User: The target is UPF0145 protein C0V82_15700: MILSTLENPAGYRVVRHVGLVQGSTVRSKHVGRDIMAGLKEIVGGELRGYTELLNEAREEATSRMRAAAEELGANAIISIRYGTANIGSGAAEVLAYGTAVEIVAEQAAS

The starting antibody Fv is: VH: QVQLVQSGAEVKKPGASVKVSCKAFGYTFTDDFIHWVRQAPGQGLEWVGWILPSRGYTNYAQKFQGRVTMTRDTSISTAYMELSRLRSDDTAVYYCARVNKDILGADIWGQGTMVTVSS VL: DIQMTQSPSSVSASVGDRVTIACRASESIEDTLNWYQQRPGKAPQLLIYAVDLLDSGVPSRFSGSGSGTDFTLTINSLQPEDFATYYCQQRNSIPFTFGGGTKLEIK

Co-folded model of the target and the binder:
Amino acid sequence: MILSTLENPAGYRVVRHVGLVQGSTVRSKHVGRDIMAGLKEIVGGELRGYTELLNEAREEATSRMRAAAEELGANAIISIRYGTANIGSGAAEVLAYGTAVEIVAEQAAS
Amino acid sequence: QVQLVQSGAEVKKPGASVKVSCKAFGYTFTDDFIHWVRQAPGQGLEWVGWILPSRGYTNYAQKFQGRVTMTRDTSISTAYMELSRLRSDDTAVYYCARVNKDILGADIWGQGTMVTVSS
Amino acid sequence: DIQMTQSPSSVSASVGDRVTIACRASESIEDTLNWYQQRPGKAPQLLIYAVDLLDSGVPSRFSGSGSGTDFTLTINSLQPEDFATYYCQQRNSIPFTFGGGTKLEIK
């Protein structure tokens, strides 16, 4: 699965537009708060656990978006965007979305 | 070398089921789609459906929905197509083909499996 | 279902001739048209994907053109190995229907 933030990935032609796909992950404030308290004690002032948590959330959202595109038979997602939103009571969403497409390489490998 | 090797010819009675296997060699089985296409004697090509081996996702032509099941076993790089409630107009050569993910074209085909349905 | 109509259903031609095969879709298929060649007793082989892109190893005497609903396959300077049946296929929506085929025979 090719993932691109561009509308036209280099070396490929878009041959069909399949539709919007998205994937999301929701994280509670309680998970983030508990992690932050523990990390300040252990890692000497570095917030590495917080960075890893954010990377995991983005990776999970991306993985869910990719699975949605694969189920539709697409081979790429273009115009990918990421977003975050607060959901009341201290929850947050990490969202990935884009346009599932069919693309082909403009030249066959020789 | 890249190839797909299918199971041997089958003769079935109406109402029976058939399961055709398609074993992949020489490429990463989970990278590309497997499509199934049939050809009745003296006739053209008819698309049956596809499977994505990495996920097990399938799509079938509506006329086969409820009678066809496509599966795979990634540990032996093998795809399967099972067609149930066979009737005489299911008599055909059944092909599996790899649809290359980068060109969306069936660039490798199995040798075909003749399925004959007769009373 | 999208209907794919090929014409002619058969063509007689000589080695060295130029042949054009038409394929028409009942509705727009964008650029989701592939061409296949099938020799007698053999599985089909991919010639052209996405209307006009040659698969690896396909001779340059083959070319494709068209868009939307009307497509053509052209074979320049026919060779003995080109006498076969040719199929178009759309990949815009399932079922991914094939045309009825065009049998190219030696004159």

Where do they meet?

Reply: The light chain lies against target strand residues R13, V15, R16, E102 and V104. The heavy chain covers target helix residues A67, E70 and E71, loop residue G73, and strand residues N75, E102 and A105. Numbering is sequential along each chain. All structures and binding effects here are model predictions, so experiments might show something different.

User: Heavy-chain L104, in CDR-H3, rests against target N75 and E102. Is L104->K likely to gain or lose affinity?

Reply: Likely to lose it. The variant has no reliable pose, so contacts cannot explain why.

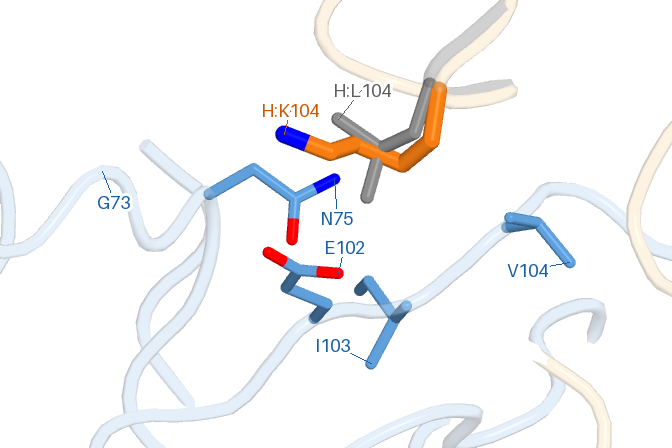
Heavy-chain L104->K overlaid on the earlier pose, with the old side chain gray, the new one orange, and target G73, N75, E102, I103 and V104 blue. The close-ups each come from a single predicted structure, whose polar contacts are dashed; only those that persist from model to model count as bonds in the text.

User: Heavy-chain Y57 touches target E70 and E71. Is heavy-chain Y57->F/L104->K an upgrade or a downgrade?

Reply: A predicted downgrade from the start, again without a dependable pose.

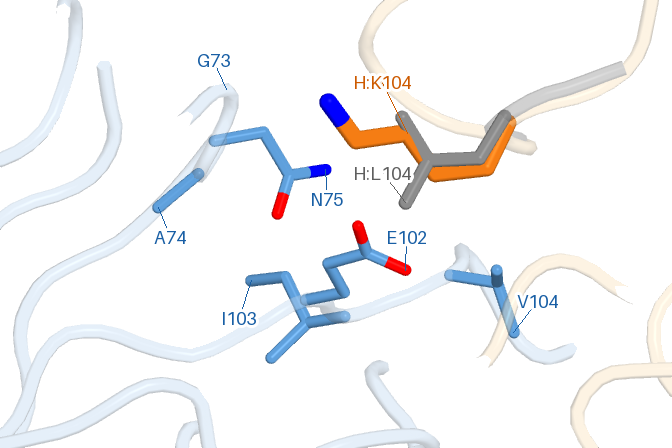
Heavy-chain L104->K overlaid on the earlier pose, near target G73, N75 and E102.

User: Would you expect heavy-chain Y57->F alone to loosen the hold?

Reply: No, the predicted hold is about the same. Phenylalanine keeps target E70 and E71 and adds A67, suggesting the hydroxyl is dispensable here. The start remains the running best.

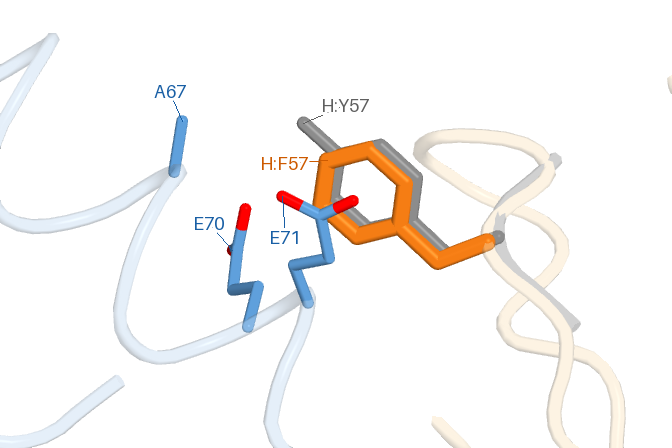
Heavy-chain Y57->F beside target A67, E70 and E71.

User: Light-chain S56 grazes target A108 and A109. Light-chain R91 makes a backbone hydrogen bond to target R16 and a salt bridge with E102. What does S56->T/R91->P do to affinity?

Reply: It lowers predicted affinity, and the pose is uncertain. Proline removes the charge and constrains the backbone, which may matter, but neither substitution is isolated.

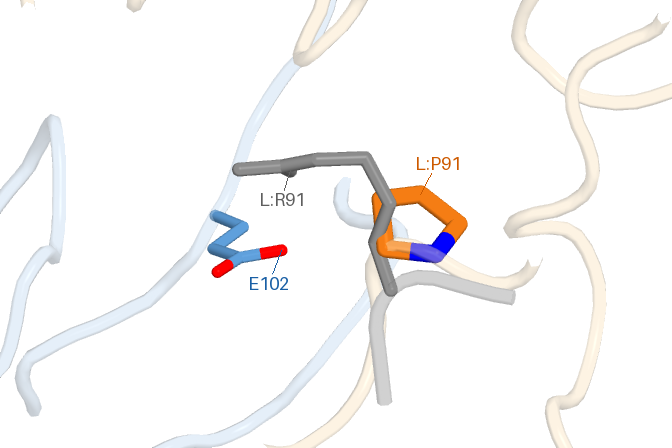
Light-chain R91->P overlaid on the earlier pose, near target E102.

User: Does light-chain R91->N alone leave affinity intact?

Reply: No, predicted affinity drops. No trustworthy pose emerges, but short, neutral asparagine cannot replace the salt bridge to target E102, a plausible cost of proline too.

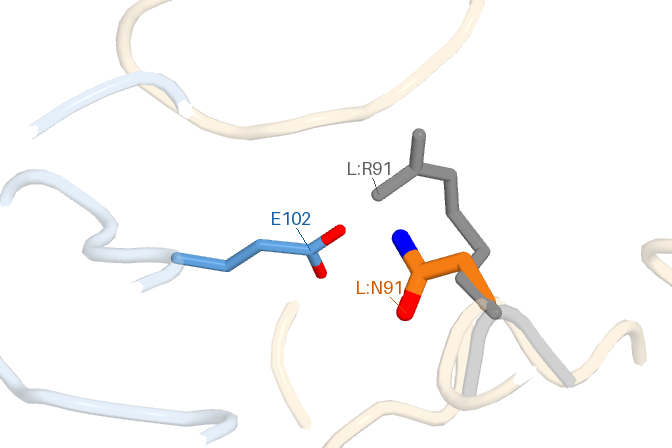
Light-chain R91->N overlaid on the earlier pose, near target E102.

User: Heavy-chain R55 touches target A67 and pairs with E70, while light-chain L53 touches target R13 and E106. Is heavy-chain R55->N/light-chain L53->Y likely to gain or lose affinity?

Reply: Likely to lose it. The pose is unresolved, and either the missing charge or the bulkier ring could be responsible.

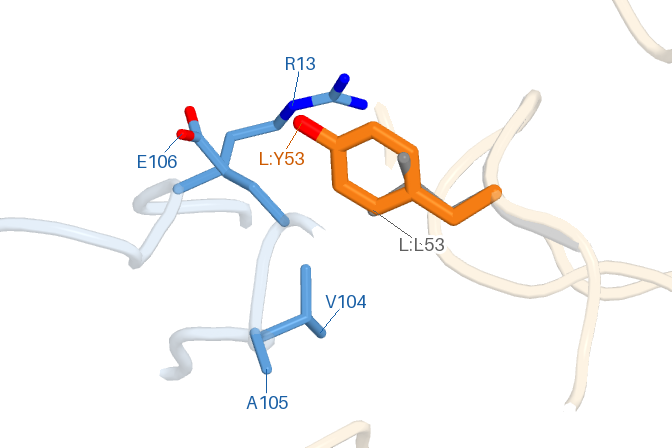
Light-chain L53->Y overlaid on the earlier pose, near target R13, V104 and E106.

User: Heavy-chain F33 covers target G73. Light-chain Y49 touches target V104 and hydrogen-bonds to the A105 backbone. Is heavy-chain F33->N/Y57->A with light-chain Y49->L/L53->I an upgrade or a downgrade?

Reply: A predicted downgrade, with no clear placement. Removing three aromatic rings probably costs packing, though no single substitution can be blamed.

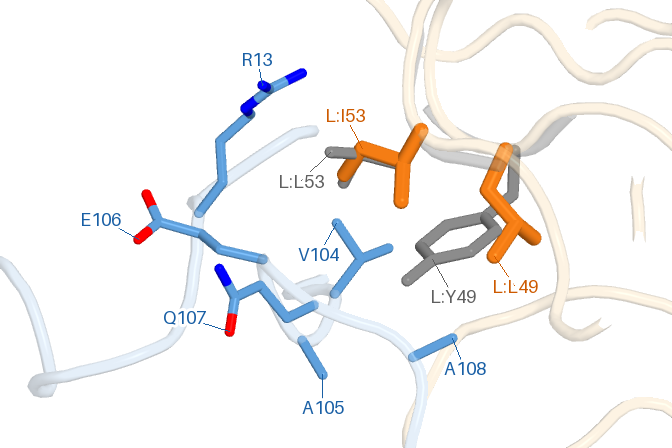
Light-chain Y49->L/L53->I overlaid on the earlier pose, near target R13, V104, A105 and E106.

User: Would you expect light-chain Y49->F alone to loosen the hold?

Reply: Yes, the modelled hold loosens. The new contacts are uncertain, but only the hydroxyl is removed, so its bond to the target A105 backbone probably helps the starting design.

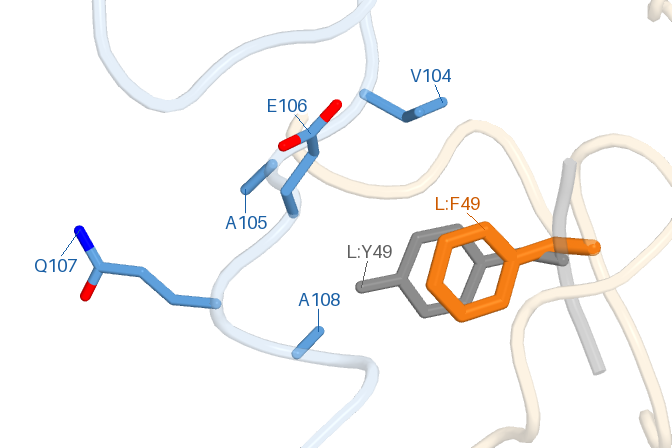
Light-chain Y49->F beside target V104, A105 and E106.

User: Heavy-chain D102 bonds backbone to backbone with target A105, and light-chain D52 forms a salt bridge with target R13. What does heavy-chain F33->T/D102->M with light-chain D52->A/L53->W do to affinity?

Reply: It lowers computed affinity and leaves the pose unsettled. Losing that salt bridge is one possible cause among several.

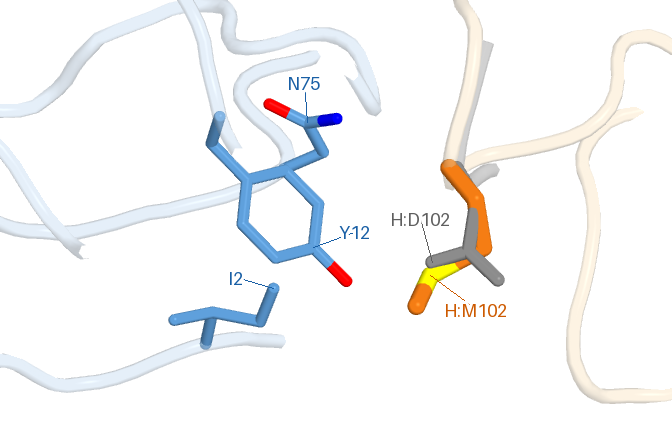
Heavy-chain D102->M overlaid on the earlier pose, near target I2, Y12 and N75.

User: Heavy-chain N59 brushes target E71, and light-chain D31 rests on target V15. Does heavy-chain N59->S/L104->V with light-chain D31->T/Y49->K leave affinity intact?

Reply: No, expected affinity drops, with no reliable structure. Losing light-chain Y49 may contribute, as earlier variants suggest. The start is still the running best.

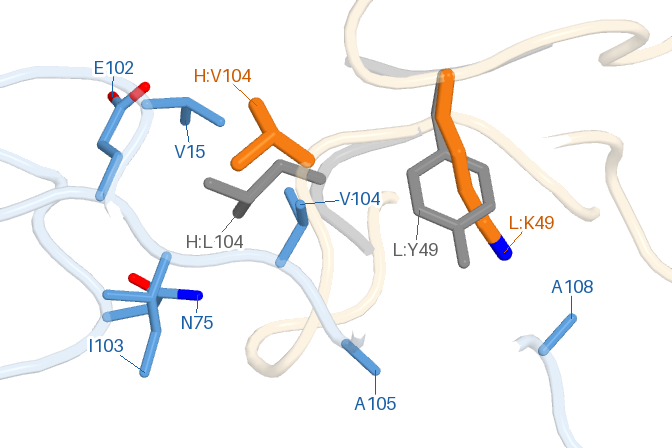
Heavy-chain L104->V and light-chain Y49->K overlaid on the earlier pose, near target N75, E102, V104 and A105.

User: Light-chain D55 grazes target A108, and light-chain N92 meets target R16 through packing and a backbone hydrogen bond. Is heavy-chain F33->Y/Y57->F with light-chain D55->I/N92->Y likely to gain or lose affinity?

Reply: Likely to gain it, and this variant becomes the running best. Heavy-chain Y33 only skims target E70, G73 and A74, while heavy-chain F57 lies against target E70 and E71. Light-chain I55 has no lasting contact, and light-chain Y92 keeps both interactions with target R16.

Elsewhere, light-chain E30 gains hydrogen bonds to the side chain and backbone of target H17, heavy-chain I103 reaches target A108, and heavy-chain W50 leaves target G73. The interface may settle into a better fit, but no substitution earns individual credit.

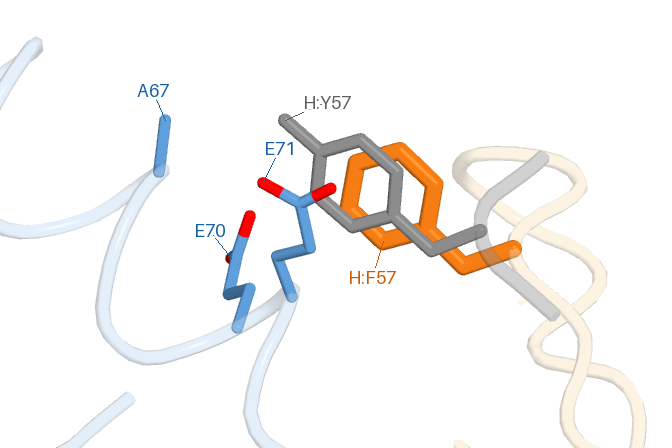
Heavy-chain Y57->F beside target A67, E70 and E71.

User: Light-chain I55 and I94 have no consistent target contact. Is I55->E/I94->V an upgrade or a downgrade?

Reply: A predicted downgrade, so neither is kept. Neither new residue engages the target. Heavy-chain I103 loses target A108, but the contacts offer no clear explanation.

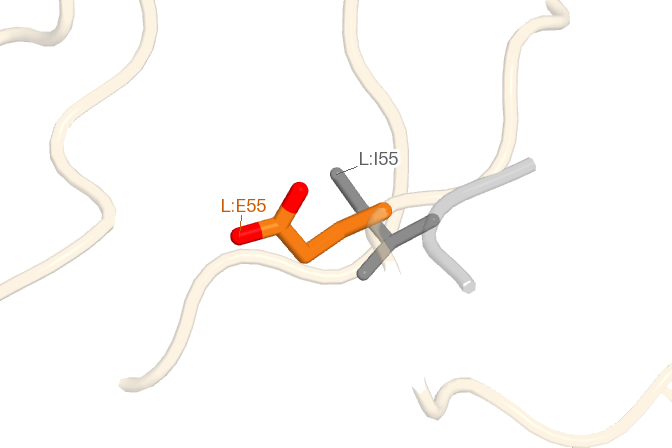
Light-chain I55->E, with no target residue close enough to draw.

User: Heavy-chain L104 now touches target N75, E102 and V104. Would you expect L104->K to loosen the running best's hold?

Reply: No, it tightens the predicted hold and is carried forward. Lysine keeps that packing and hydrogen-bonds to the target G73 backbone, although heavy-chain I103 loses target A108 and light-chain T32 loses target V15. The same substitution hurts the starting design, so the four intervening substitutions may position lysine to use both its hydrocarbon stem and its amine.

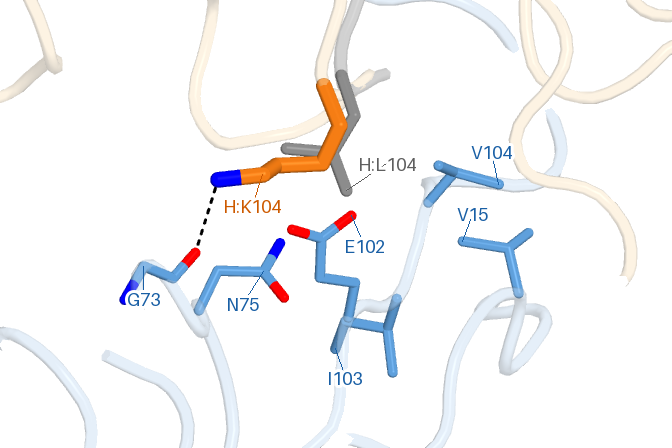
Heavy-chain L104->K beside target G73, N75, E102 and V104.

User: Heavy-chain F57 now lies against target A67, E70 and E71. What does the reversion F57->Y do to affinity?

Reply: It lowers predicted affinity sharply, so phenylalanine stays. Tyrosine keeps target E70 and E71 but loses A67. Light-chain E30 also loses its packing against target R16, while light-chain T32 regains target V15. The two rings perform alike in the starting design, so the hydroxyl may be awkward only in this altered interface. These modest contact changes do not fully explain so large a drop.

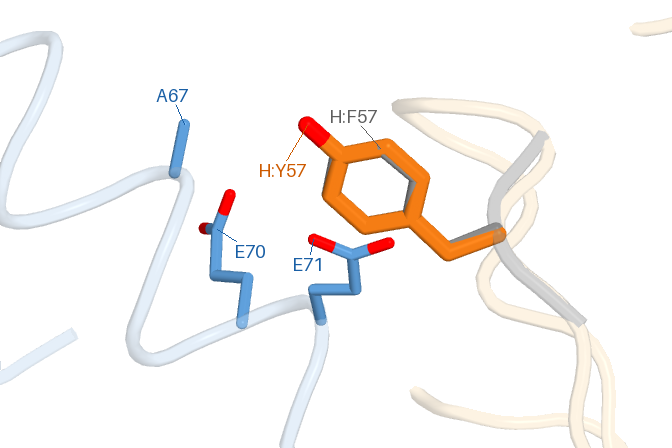
Heavy-chain F57->Y beside target A67, E70 and E71.

User: Light-chain I55 and F96 make no persistent target contact. Does I55->H/F96->Y leave affinity intact?

Reply: No, predicted affinity actually increases, and both are kept. Light-chain H55 still lacks a steady contact, and light-chain Y96 just brushes target R16. Heavy-chain K104 gains a salt bridge with target E102, so the pair may help indirectly.

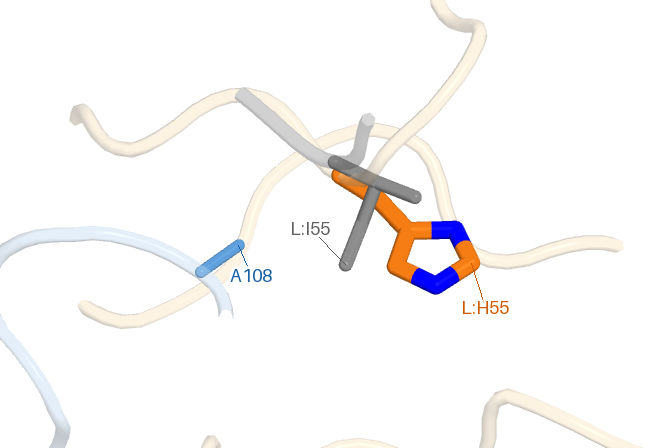
Light-chain I55->H near target A108.

User: Which design is best overall?

Reply: The latest variant: VH: QVQLVQSGAEVKKPGASVKVSCKAFGYTFTDDYIHWVRQAPGQGLEWVGWILPSRGFTNYAQKFQGRVTMTRDTSISTAYMELSRLRSDDTAVYYCARVNKDIKGADIWGQGTMVTVSS VL: DIQMTQSPSSVSASVGDRVTIACRASESIEDTLNWYQQRPGKAPQLLIYAVDLLHSGVPSRFSGSGSGTDFTLTINSLQPEDFATYYCQQRYSIPYTFGGGTKLEIK

It carries heavy-chain F33->Y/Y57->F/L104->K and light-chain D55->H/N92->Y/F96->Y. It is predicted to bind far better than the start, with moderate confidence in the modelled interface.

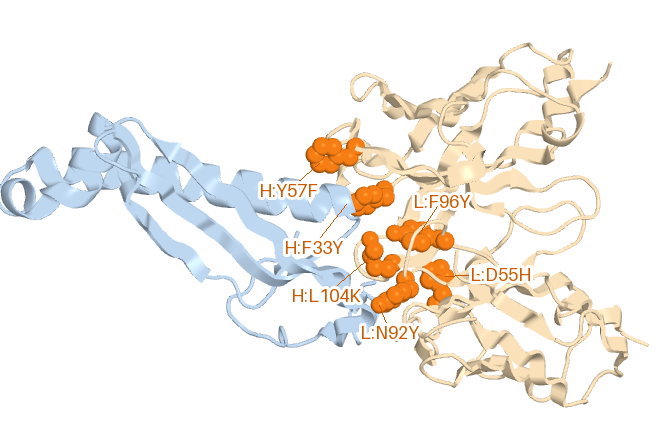
The final complex, with the target pale blue, the binder pale orange, and side chains that differ from the start as orange spheres.

User: What does this target want from a binder?

Reply: The predictions favor complementary charges: light-chain D52 against target R13, heavy-chain R55 against target E70, and light-chain R91 with heavy-chain K104 against target E102. Only the last two are tested individually. Backbone hydrogen bonds secure the target strands, from light-chain D31, A50, R91 and Y92 and heavy-chain K101 and D102, while light-chain E30 bonds to target H17.

They also favor aromatic packing: heavy-chain Y33, W50 and F57 over the target helix and G73, light-chain Y49 on target V104, and light-chain Y92 on target R16.

They disfavor neutral replacements for light-chain R91 and restoring the hydroxyl at heavy-chain position 57 in the improved interface. Replacing light-chain Y49 also fares poorly in the starting design, though its hydrogen bond is absent from the final model. Context matters: lysine at heavy-chain position 104 is favored only once other substitutions are in place.